Nanobody edits against a Nostocales toxin-antitoxin repressor

The target is the cytotoxic translational repressor of a toxin-antitoxin stability system from Nostocales: MSERYTLRIAKTAEKDLLDLRPKQYKQVVSKILSLQGHPRPQDYAALKGYQGGYRIDQGEYRILYTIDDDNKLVDVFRVGKRNDDEVYKNL

The starting nanobody, numbered sequentially along its chain: QVQLQESGGGLVQPGGSLRLSCAASGLTSSIFVMSWYRQAPGKERELVATTGPGGGYTQYADSVKGRFTISRDNAKNTVSLQMNSLKPEDTAVYYCNLFGLEGRTPGDYWGQGTQVTVSS

Predicted starting complex, target first:
């Protein structure tokens, strides 16, 4: 596939991942890794009020990331529960 | 390159104890779920115990609850399984597994396994 993107995990997202239980961690990490081959999956959406930011969901978790098509880069910067305002702090 | 080495297996009588250890080398990240699986001959590999990436959560198969304890030492990149009150049904090859992100690539690492035999 000629559209493979480089994945980067920001320190903020790394910290978010530490709080996940094993099953949710495996599911969330697998979803994050899928962005390398498909940075705009069917469930993606632009973040309201955040230029260049996107979201996808895995179960009750939301993954926030950016896409840089010129450099083929996906940068995941937050992971949190979909209904928790904490995932959007410091954006 | 990440490599996992299990140790601590052996032959023990029912009611006895063993402590398994898994040493990881070559890790560049500490964000891994660490788990123990086991596989008896002719059966599918099954999860025995797992601990979350931060070390805060543990989960056990129902068949080992109260008898087995998983622990991790992030400074030594080691995960251990203390197995008490062993039963013949615990006989299996035990595998260490680390799952997570190693840099920007998926990491799903398995050891070679260590044999545990519980027999009188």
């Amino acid at each position: 596939m000629s559209e493979r993107y480089t994945l980067r995990i920001a320190k903020t997202a790394e910290k978010d991942l530490l709080d996940l239980r094993p099953k949710q961690y495996k599911q969330v990490v697998s979803k994050i890794l899928s962005l390398q081959g498909h940075p705009r999956p069917q469930d993606y959406a632009a973040l309201k009020g955040y230029q260049g930011g996107y979201r996808i969901d895995q179960g009750e978790y939301r993954i926030l990331y950016t896409i840089d098509d010129d450099n083929k880069l996906v940068d995941v910067f937050r992971v949190g529960k979909r209904n928790d305002d904490e995932v959007y702090k410091n954006l | 390159q990440v490599q996992l080495q299990e140790s601590g297996g052996g032959l023990v009588q029912p009611g006895g104890s063993l402590r398994l250890s898994c040493a990881a080398s070559g890790l560049t990240s500490s964000i891994f779920v660490m788990s123990w699986y086991r596989q008896a001959p002719g059966k599918e590999r099954e999860l025995v115990a797992t601990t979350g990436p931060g070390g805060g959560y543990t989960q056990y198969a129902d068949s080992v609850k109260g008898r087995f304890t998983i622990s991790r030492d992030n400074a030594k990149n080691t995960v251990s399984l203390q197995m008490n009150s062993l039963k013949p049904e615990d006989t299996a090859v035990y595998y260490c597994n680390l799952f997570g992100l190693e840099g920007r690539t998926p990491g799903d690492y398995w050891g070679q396994g260590t044999q545990v035999t519980v027999s009188s």

Every structure and every effect on binding reported here comes from computation, with nothing measured experimentally.

Round 1 pairs Gly52Ser in CDR2 with Phe99Tyr in CDR3, and the predicted effect is positive. Gly52 only grazes target Leu20 and Pro22, whereas serine packs against Pro22, perhaps filling a small gap. Tyr99 keeps phenylalanine's contacts with target Lys26 and Val29 but loses Tyr25, and binder Tyr57 leaves target Leu20. Neither edit can be credited alone, and both enter the incumbent, the best design so far.

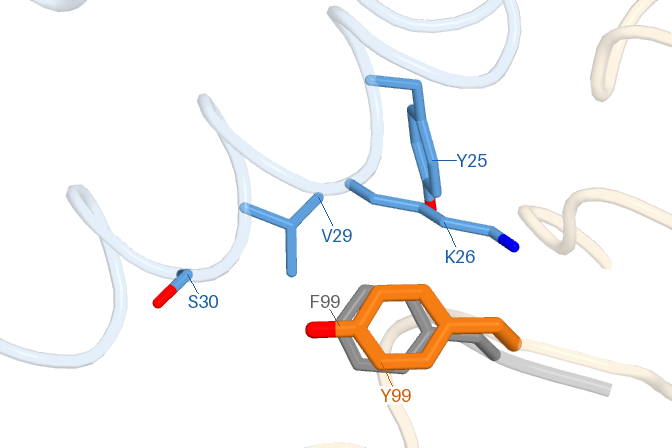
Phe99Tyr beside target Tyr25, Lys26, Val29 and Ser30, with the old side chain gray, the new one orange and target residues blue. Here and below, any dashes link polar atoms that lie close in one sampled model; the description keeps to bonds found in a majority of the models.

Round 2 tries Leu101Met in CDR3, with a neutral predicted effect. Both side chains pack against target Ile9, Val29 and Leu33, a hydrophobic patch spanning a strand and a helix. Flexible methionine seems to cover it about as well as leucine does. The incumbent keeps Leu101.

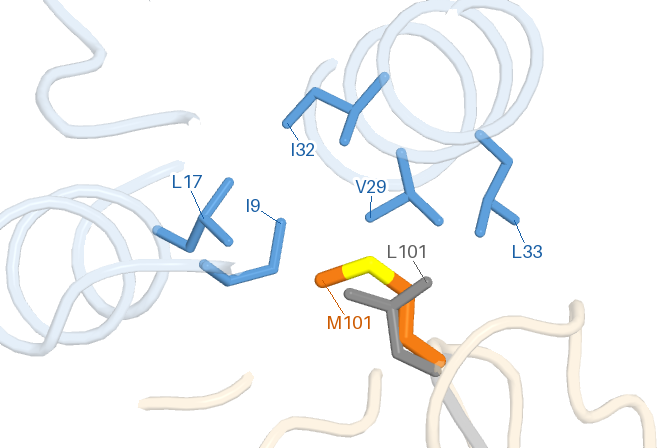
Leu101Met with target Ile9, Leu17, Val29, Ile32 and Leu33.

In round 3, Ser52Trp and Pro106Gly have a negative predicted effect. In the incumbent, Ser52 rests on target Pro22, and CDR3's Pro106 on target Leu33. The variant cannot be placed reliably, so its contacts are unknown. Tryptophan may crowd Pro22, while glycine may loosen the loop and uncover Leu33. Both edits are dropped.

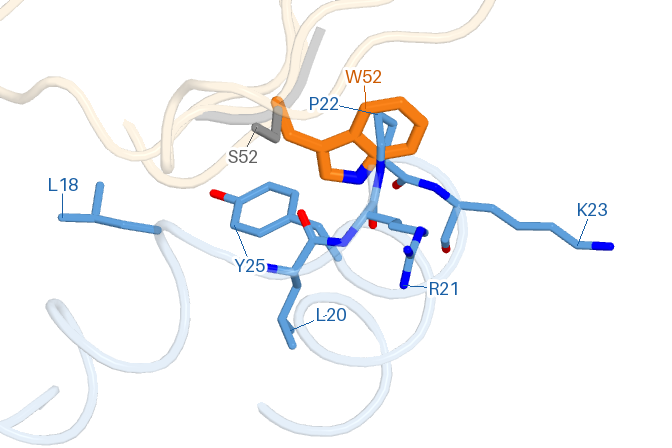
Ser52Trp, laid onto the earlier design's pose, near target Leu18, Leu20, Arg21, Pro22, Lys23 and Tyr25.

Round 4 combines Tyr57Phe in CDR2 with Gly100Lys in CDR3, and the predicted effect is strongly negative. Tyr57 lies against target Asp19 and Arg21, polar neighbors that may suit its hydroxyl, and Gly100 just brushes target Tyr25. With no dependable model of the variant, the loss cannot be assigned to either edit. The incumbent stands.

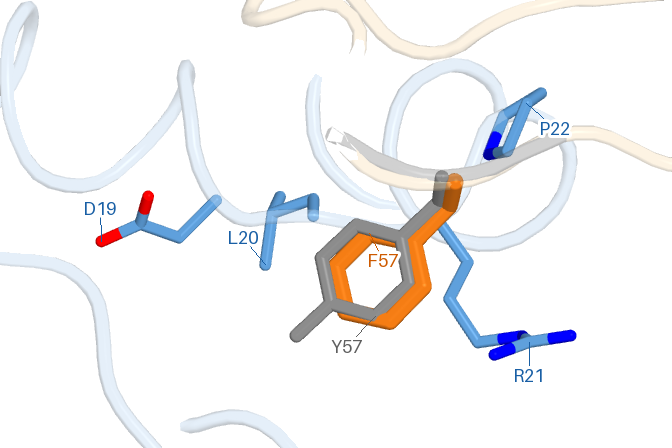
Tyr57Phe beside target Asp19, Leu20, Arg21 and Pro22.

Round 5 makes the single CDR3 edit Arg104Gly, for a positive predicted effect. Arginine packs on target Thr6 and hydrogen-bonds to the Leu7 backbone. Glycine only skims target Leu7, Ile9 and Gln36, and binder Ile31 stops packing on target Tyr25. These thinner contacts do not explain the gain. Relief of charge repulsion might, since Arg104 sits close to target Arg8 in the starting model. Gly104 is carried forward.

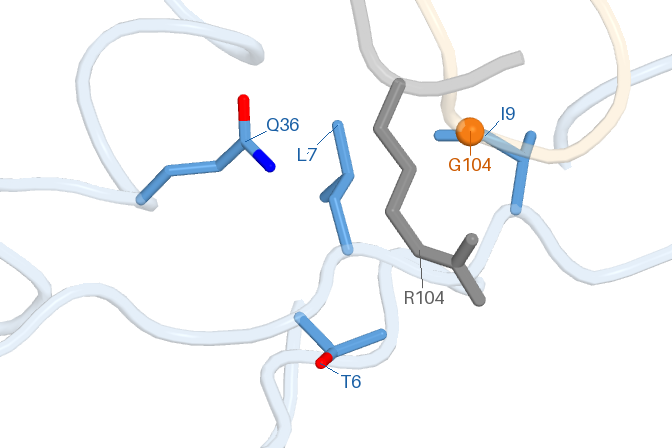
Arg104Gly with target Thr6, Leu7, Ile9 and Gln36.

Round 6 tests Gly100Arg alone. Its predicted effect is large and negative. Glycine makes only glancing contact with target Tyr25, and the arginine variant has no trustworthy placement. Together with round 4, this suggests that a long, positively charged side chain fits poorly here, or that the loop needs glycine's backbone freedom. Gly100 stays.

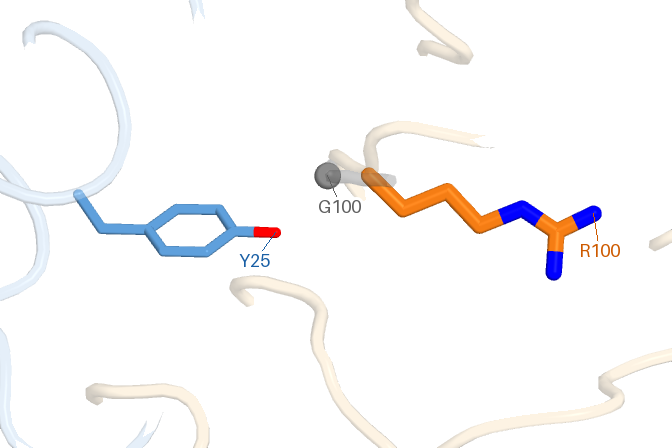
Gly100Arg next to target Tyr25.

For round 7, Gly54Pro in CDR2 and Leu101Val give a strongly negative predicted effect. Gly54 forms a backbone-to-backbone hydrogen bond with target Leu18, which proline, rigid and lacking an amide hydrogen, could disrupt. Valine may be too short to reach across target Ile9, Val29 and Leu33 as leucine does. The modelled complex is too uncertain to check either idea, and neither edit is kept.

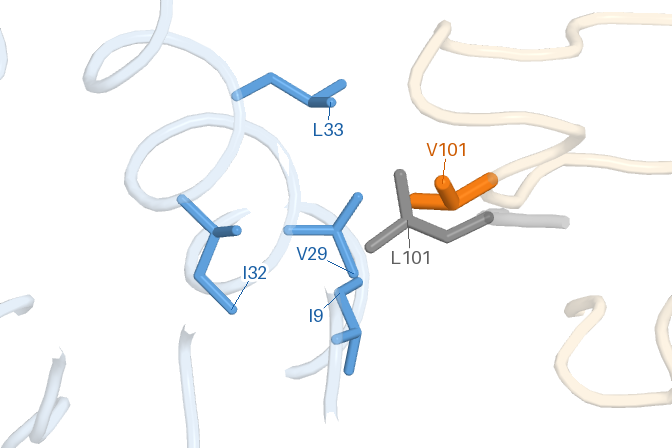
Leu101Val facing target Ile9, Val29, Ile32 and Leu33.

Round 8 introduces Gly54Tyr and Gly103Val; the predicted effect is strongly negative. In the incumbent, Gly54 bonds to the target Leu18 backbone, and Gly103 in CDR3 lightly touches target Leu7. No reliable binding geometry emerges for the variant. Either glycine may allow a turn that bulkier residues resist, and both remain.

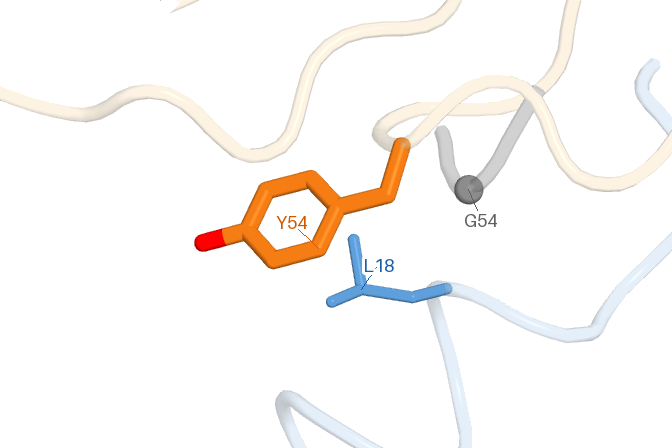
Gly54Tyr beside target Leu18.

Round 9 places Val33Pro in CDR1, with a large negative predicted effect. Valine packs against target Pro22, Tyr25 and Lys26, which line one face of a helix. The variant's position on the target is unresolved, but proline plausibly distorts the backbone that presents this compact hydrophobic contact. The incumbent retains Val33.

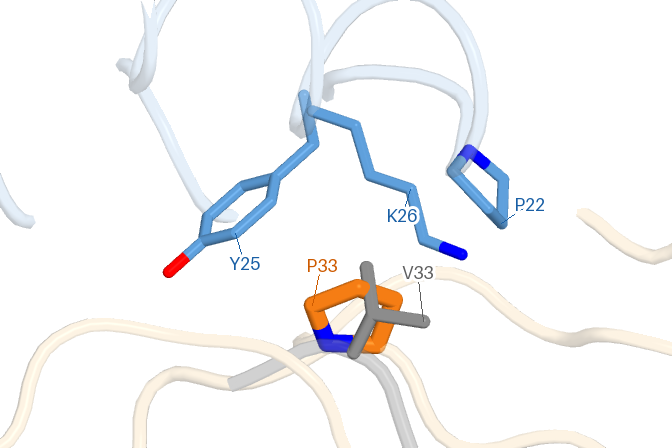
Val33Pro against target Pro22, Tyr25 and Lys26.

In round 10, the predicted effect of Ser52Gly with Gly100Arg is negative. Serine's packing on target Pro22 fades to light contact with Leu20 and Pro22, and Arg100 engages target Tyr25 no more than glycine does. Elsewhere, binder Tyr57 gains target Leu20, Tyr99 gains Tyr25, and the Gly104 backbone bonds to Gln36. These additions do not rescue the design, and both edits are discarded.

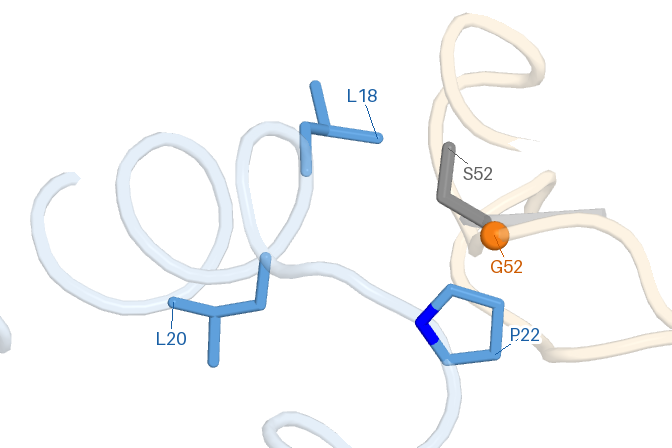
Ser52Gly near target Leu18, Leu20 and Pro22.

Round 11 brings Gly56Arg in CDR2 together with Pro106Val, and the predicted effect is strongly positive. Gly56 has no consistent target contact, while arginine just reaches target Asp19, whose opposite charge may attract it. Val106 packs on target Leu33 as proline does, possibly with a more accommodating backbone. Binder Gly104 gains a backbone hydrogen bond to target Gln36, and Tyr99 loses Val29. Such modest shifts do not fully explain the gain or show which edit drives it. Both join the incumbent.

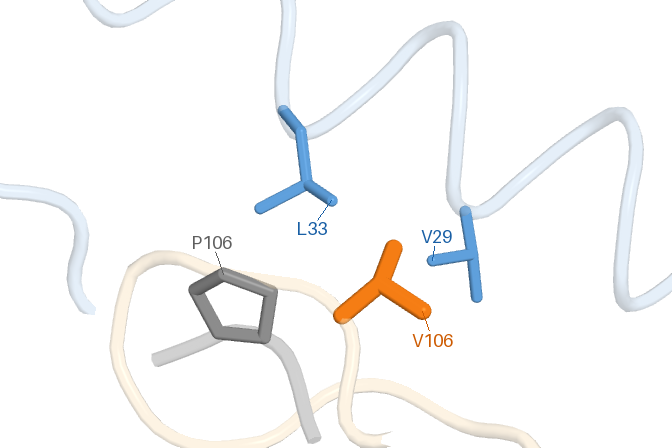
Pro106Val with target Val29 and Leu33.

Round 12 tries Gly104Asn, and the predicted effect is neutral. Asparagine keeps the backbone hydrogen bond to target Gln36 and adds a bond to the Leu7 backbone, while binder Ile31 loses its packing on target Leu18. The position apparently tolerates a small, uncharged side chain without profiting from it. Gly104 remains.

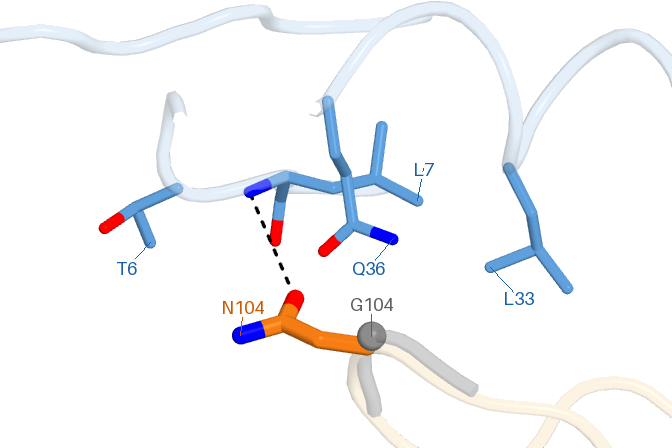
Gly104Asn among target Thr6, Leu7, Leu33 and Gln36.

Round 13 couples Pro53Glu in CDR2 with Tyr99Glu, to a strongly negative predicted effect. Pro53 packs on target Leu18 and Tyr25, and Tyr99 on target Lys26. The variant settles into no credible arrangement. Glutamate could in principle pair with Lys26, but replacing two rings with charges probably sacrifices nonpolar packing. The incumbent is unchanged.

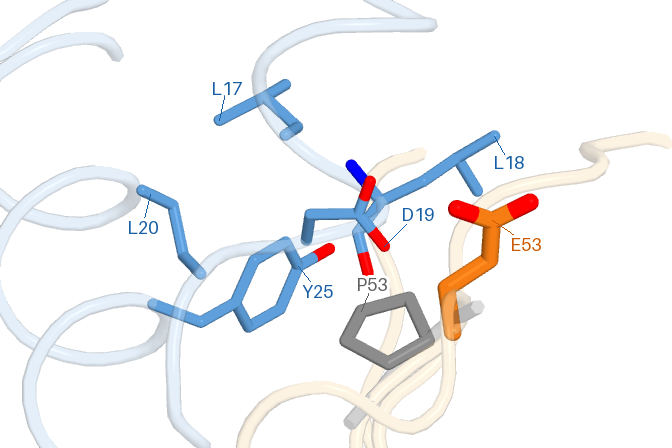
Pro53Glu, laid onto the earlier design's pose, near target Leu17, Leu18, Asp19, Leu20 and Tyr25.

Round 14 applies Ser52Gly and Tyr99Phe, and the predicted effect is negative. Serine by now only grazes target Leu18, Leu20 and Pro22, and glycine grazes the latter two. Either ring at 99 packs on target Lys26. Binder Arg56 even gains a salt bridge to target Asp19, and Tyr57 gains Leu20, so the contacts leave the loss unexplained. The result agrees with round 1, and Ser52 and Tyr99 stay.

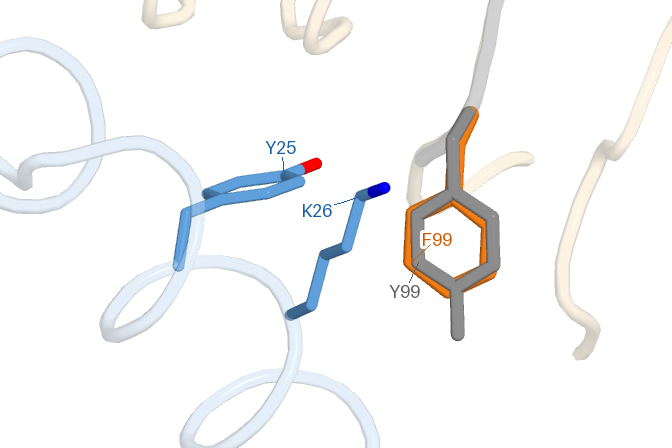
Tyr99Phe beside target Tyr25 and Lys26.

Round 15 makes Pro53Tyr alone, with a large negative predicted effect. Proline packs on target Leu18 and Tyr25, whereas tyrosine keeps only Leu18. Binder Ile31 also loses Leu18, and Gly54 loses its backbone hydrogen bond to that residue. New contacts from binder Arg56 to target Asp19, a salt bridge, and from Tyr57 to Leu20 do not compensate. Proline's compact ring likely both fits the site and shapes CDR2, and it is retained.

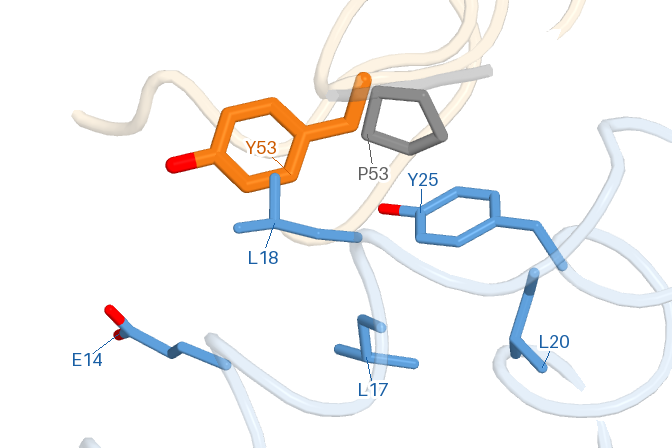
Pro53Tyr with target Glu14, Leu17, Leu18, Leu20 and Tyr25.

In round 16, Thr50Arg in CDR2 and Gly103Gln have a strongly negative predicted effect. Arg50 packs on target Pro22 as threonine does, but brings a positive charge close to target Lys26, where repulsion is plausible. Gln103 loses glycine's faint contact with target Leu7. Binder Val33 also leaves target Lys26, and Tyr57 leaves Asp19. Neither edit is adopted.

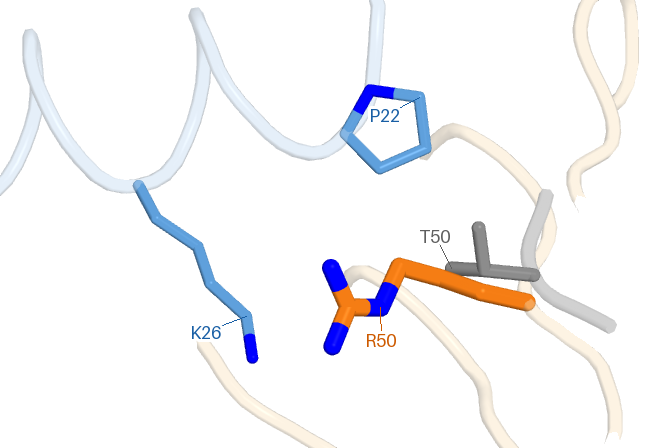
Thr50Arg near target Pro22 and Lys26.

The best design overall is the incumbent from round 11, carrying Gly52Ser, Gly56Arg, Phe99Tyr, Arg104Gly and Pro106Val. Its interface is modelled with confidence, and the combined predicted effect relative to the start is strongly positive.

Its sequence is: QVQLQESGGGLVQPGGSLRLSCAASGLTSSIFVMSWYRQAPGKERELVATTSPGGRYTQYADSVKGRFTISRDNAKNTVSLQMNSLKPEDTAVYYCNLYGLEGGTVGDYWGQGTQVTVSS

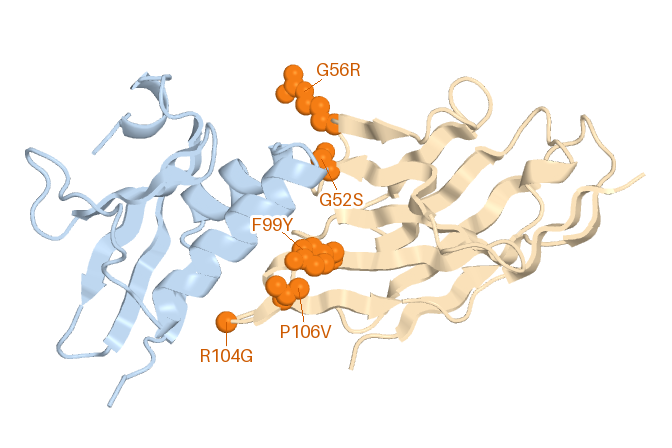
The whole final complex, with the target pale blue, the binder pale orange and side chains that differ from the start as orange spheres.

For this target, the predictions favor compact, mostly nonpolar side chains around Leu18, Pro22, Tyr25 and Lys26, supplied by binder Ile31, Val33, Thr50 and Pro53, with Gly54 bonding to the Leu18 backbone. Target Ile9, Val29 and Leu33 call for leucine or methionine at binder position 101, with Val106 also covering Leu33. Binder Tyr99 lies on target Lys26, Tyr57 on Asp19 and Arg21, and the Gly104 backbone bonds to Gln36. Ser52 with Tyr99, and Arg56 with Val106, are supported as pairs.

The predictions favor glycine or asparagine over arginine at binder position 104, and they disfavor arginine at 100, proline at 33 and tyrosine at 53. Paired edits also counsel against positive charge at 50, bulk at 52, acidic residues at 53 and 99, and replacing the glycines at 54 and 103, though those effects are not isolated.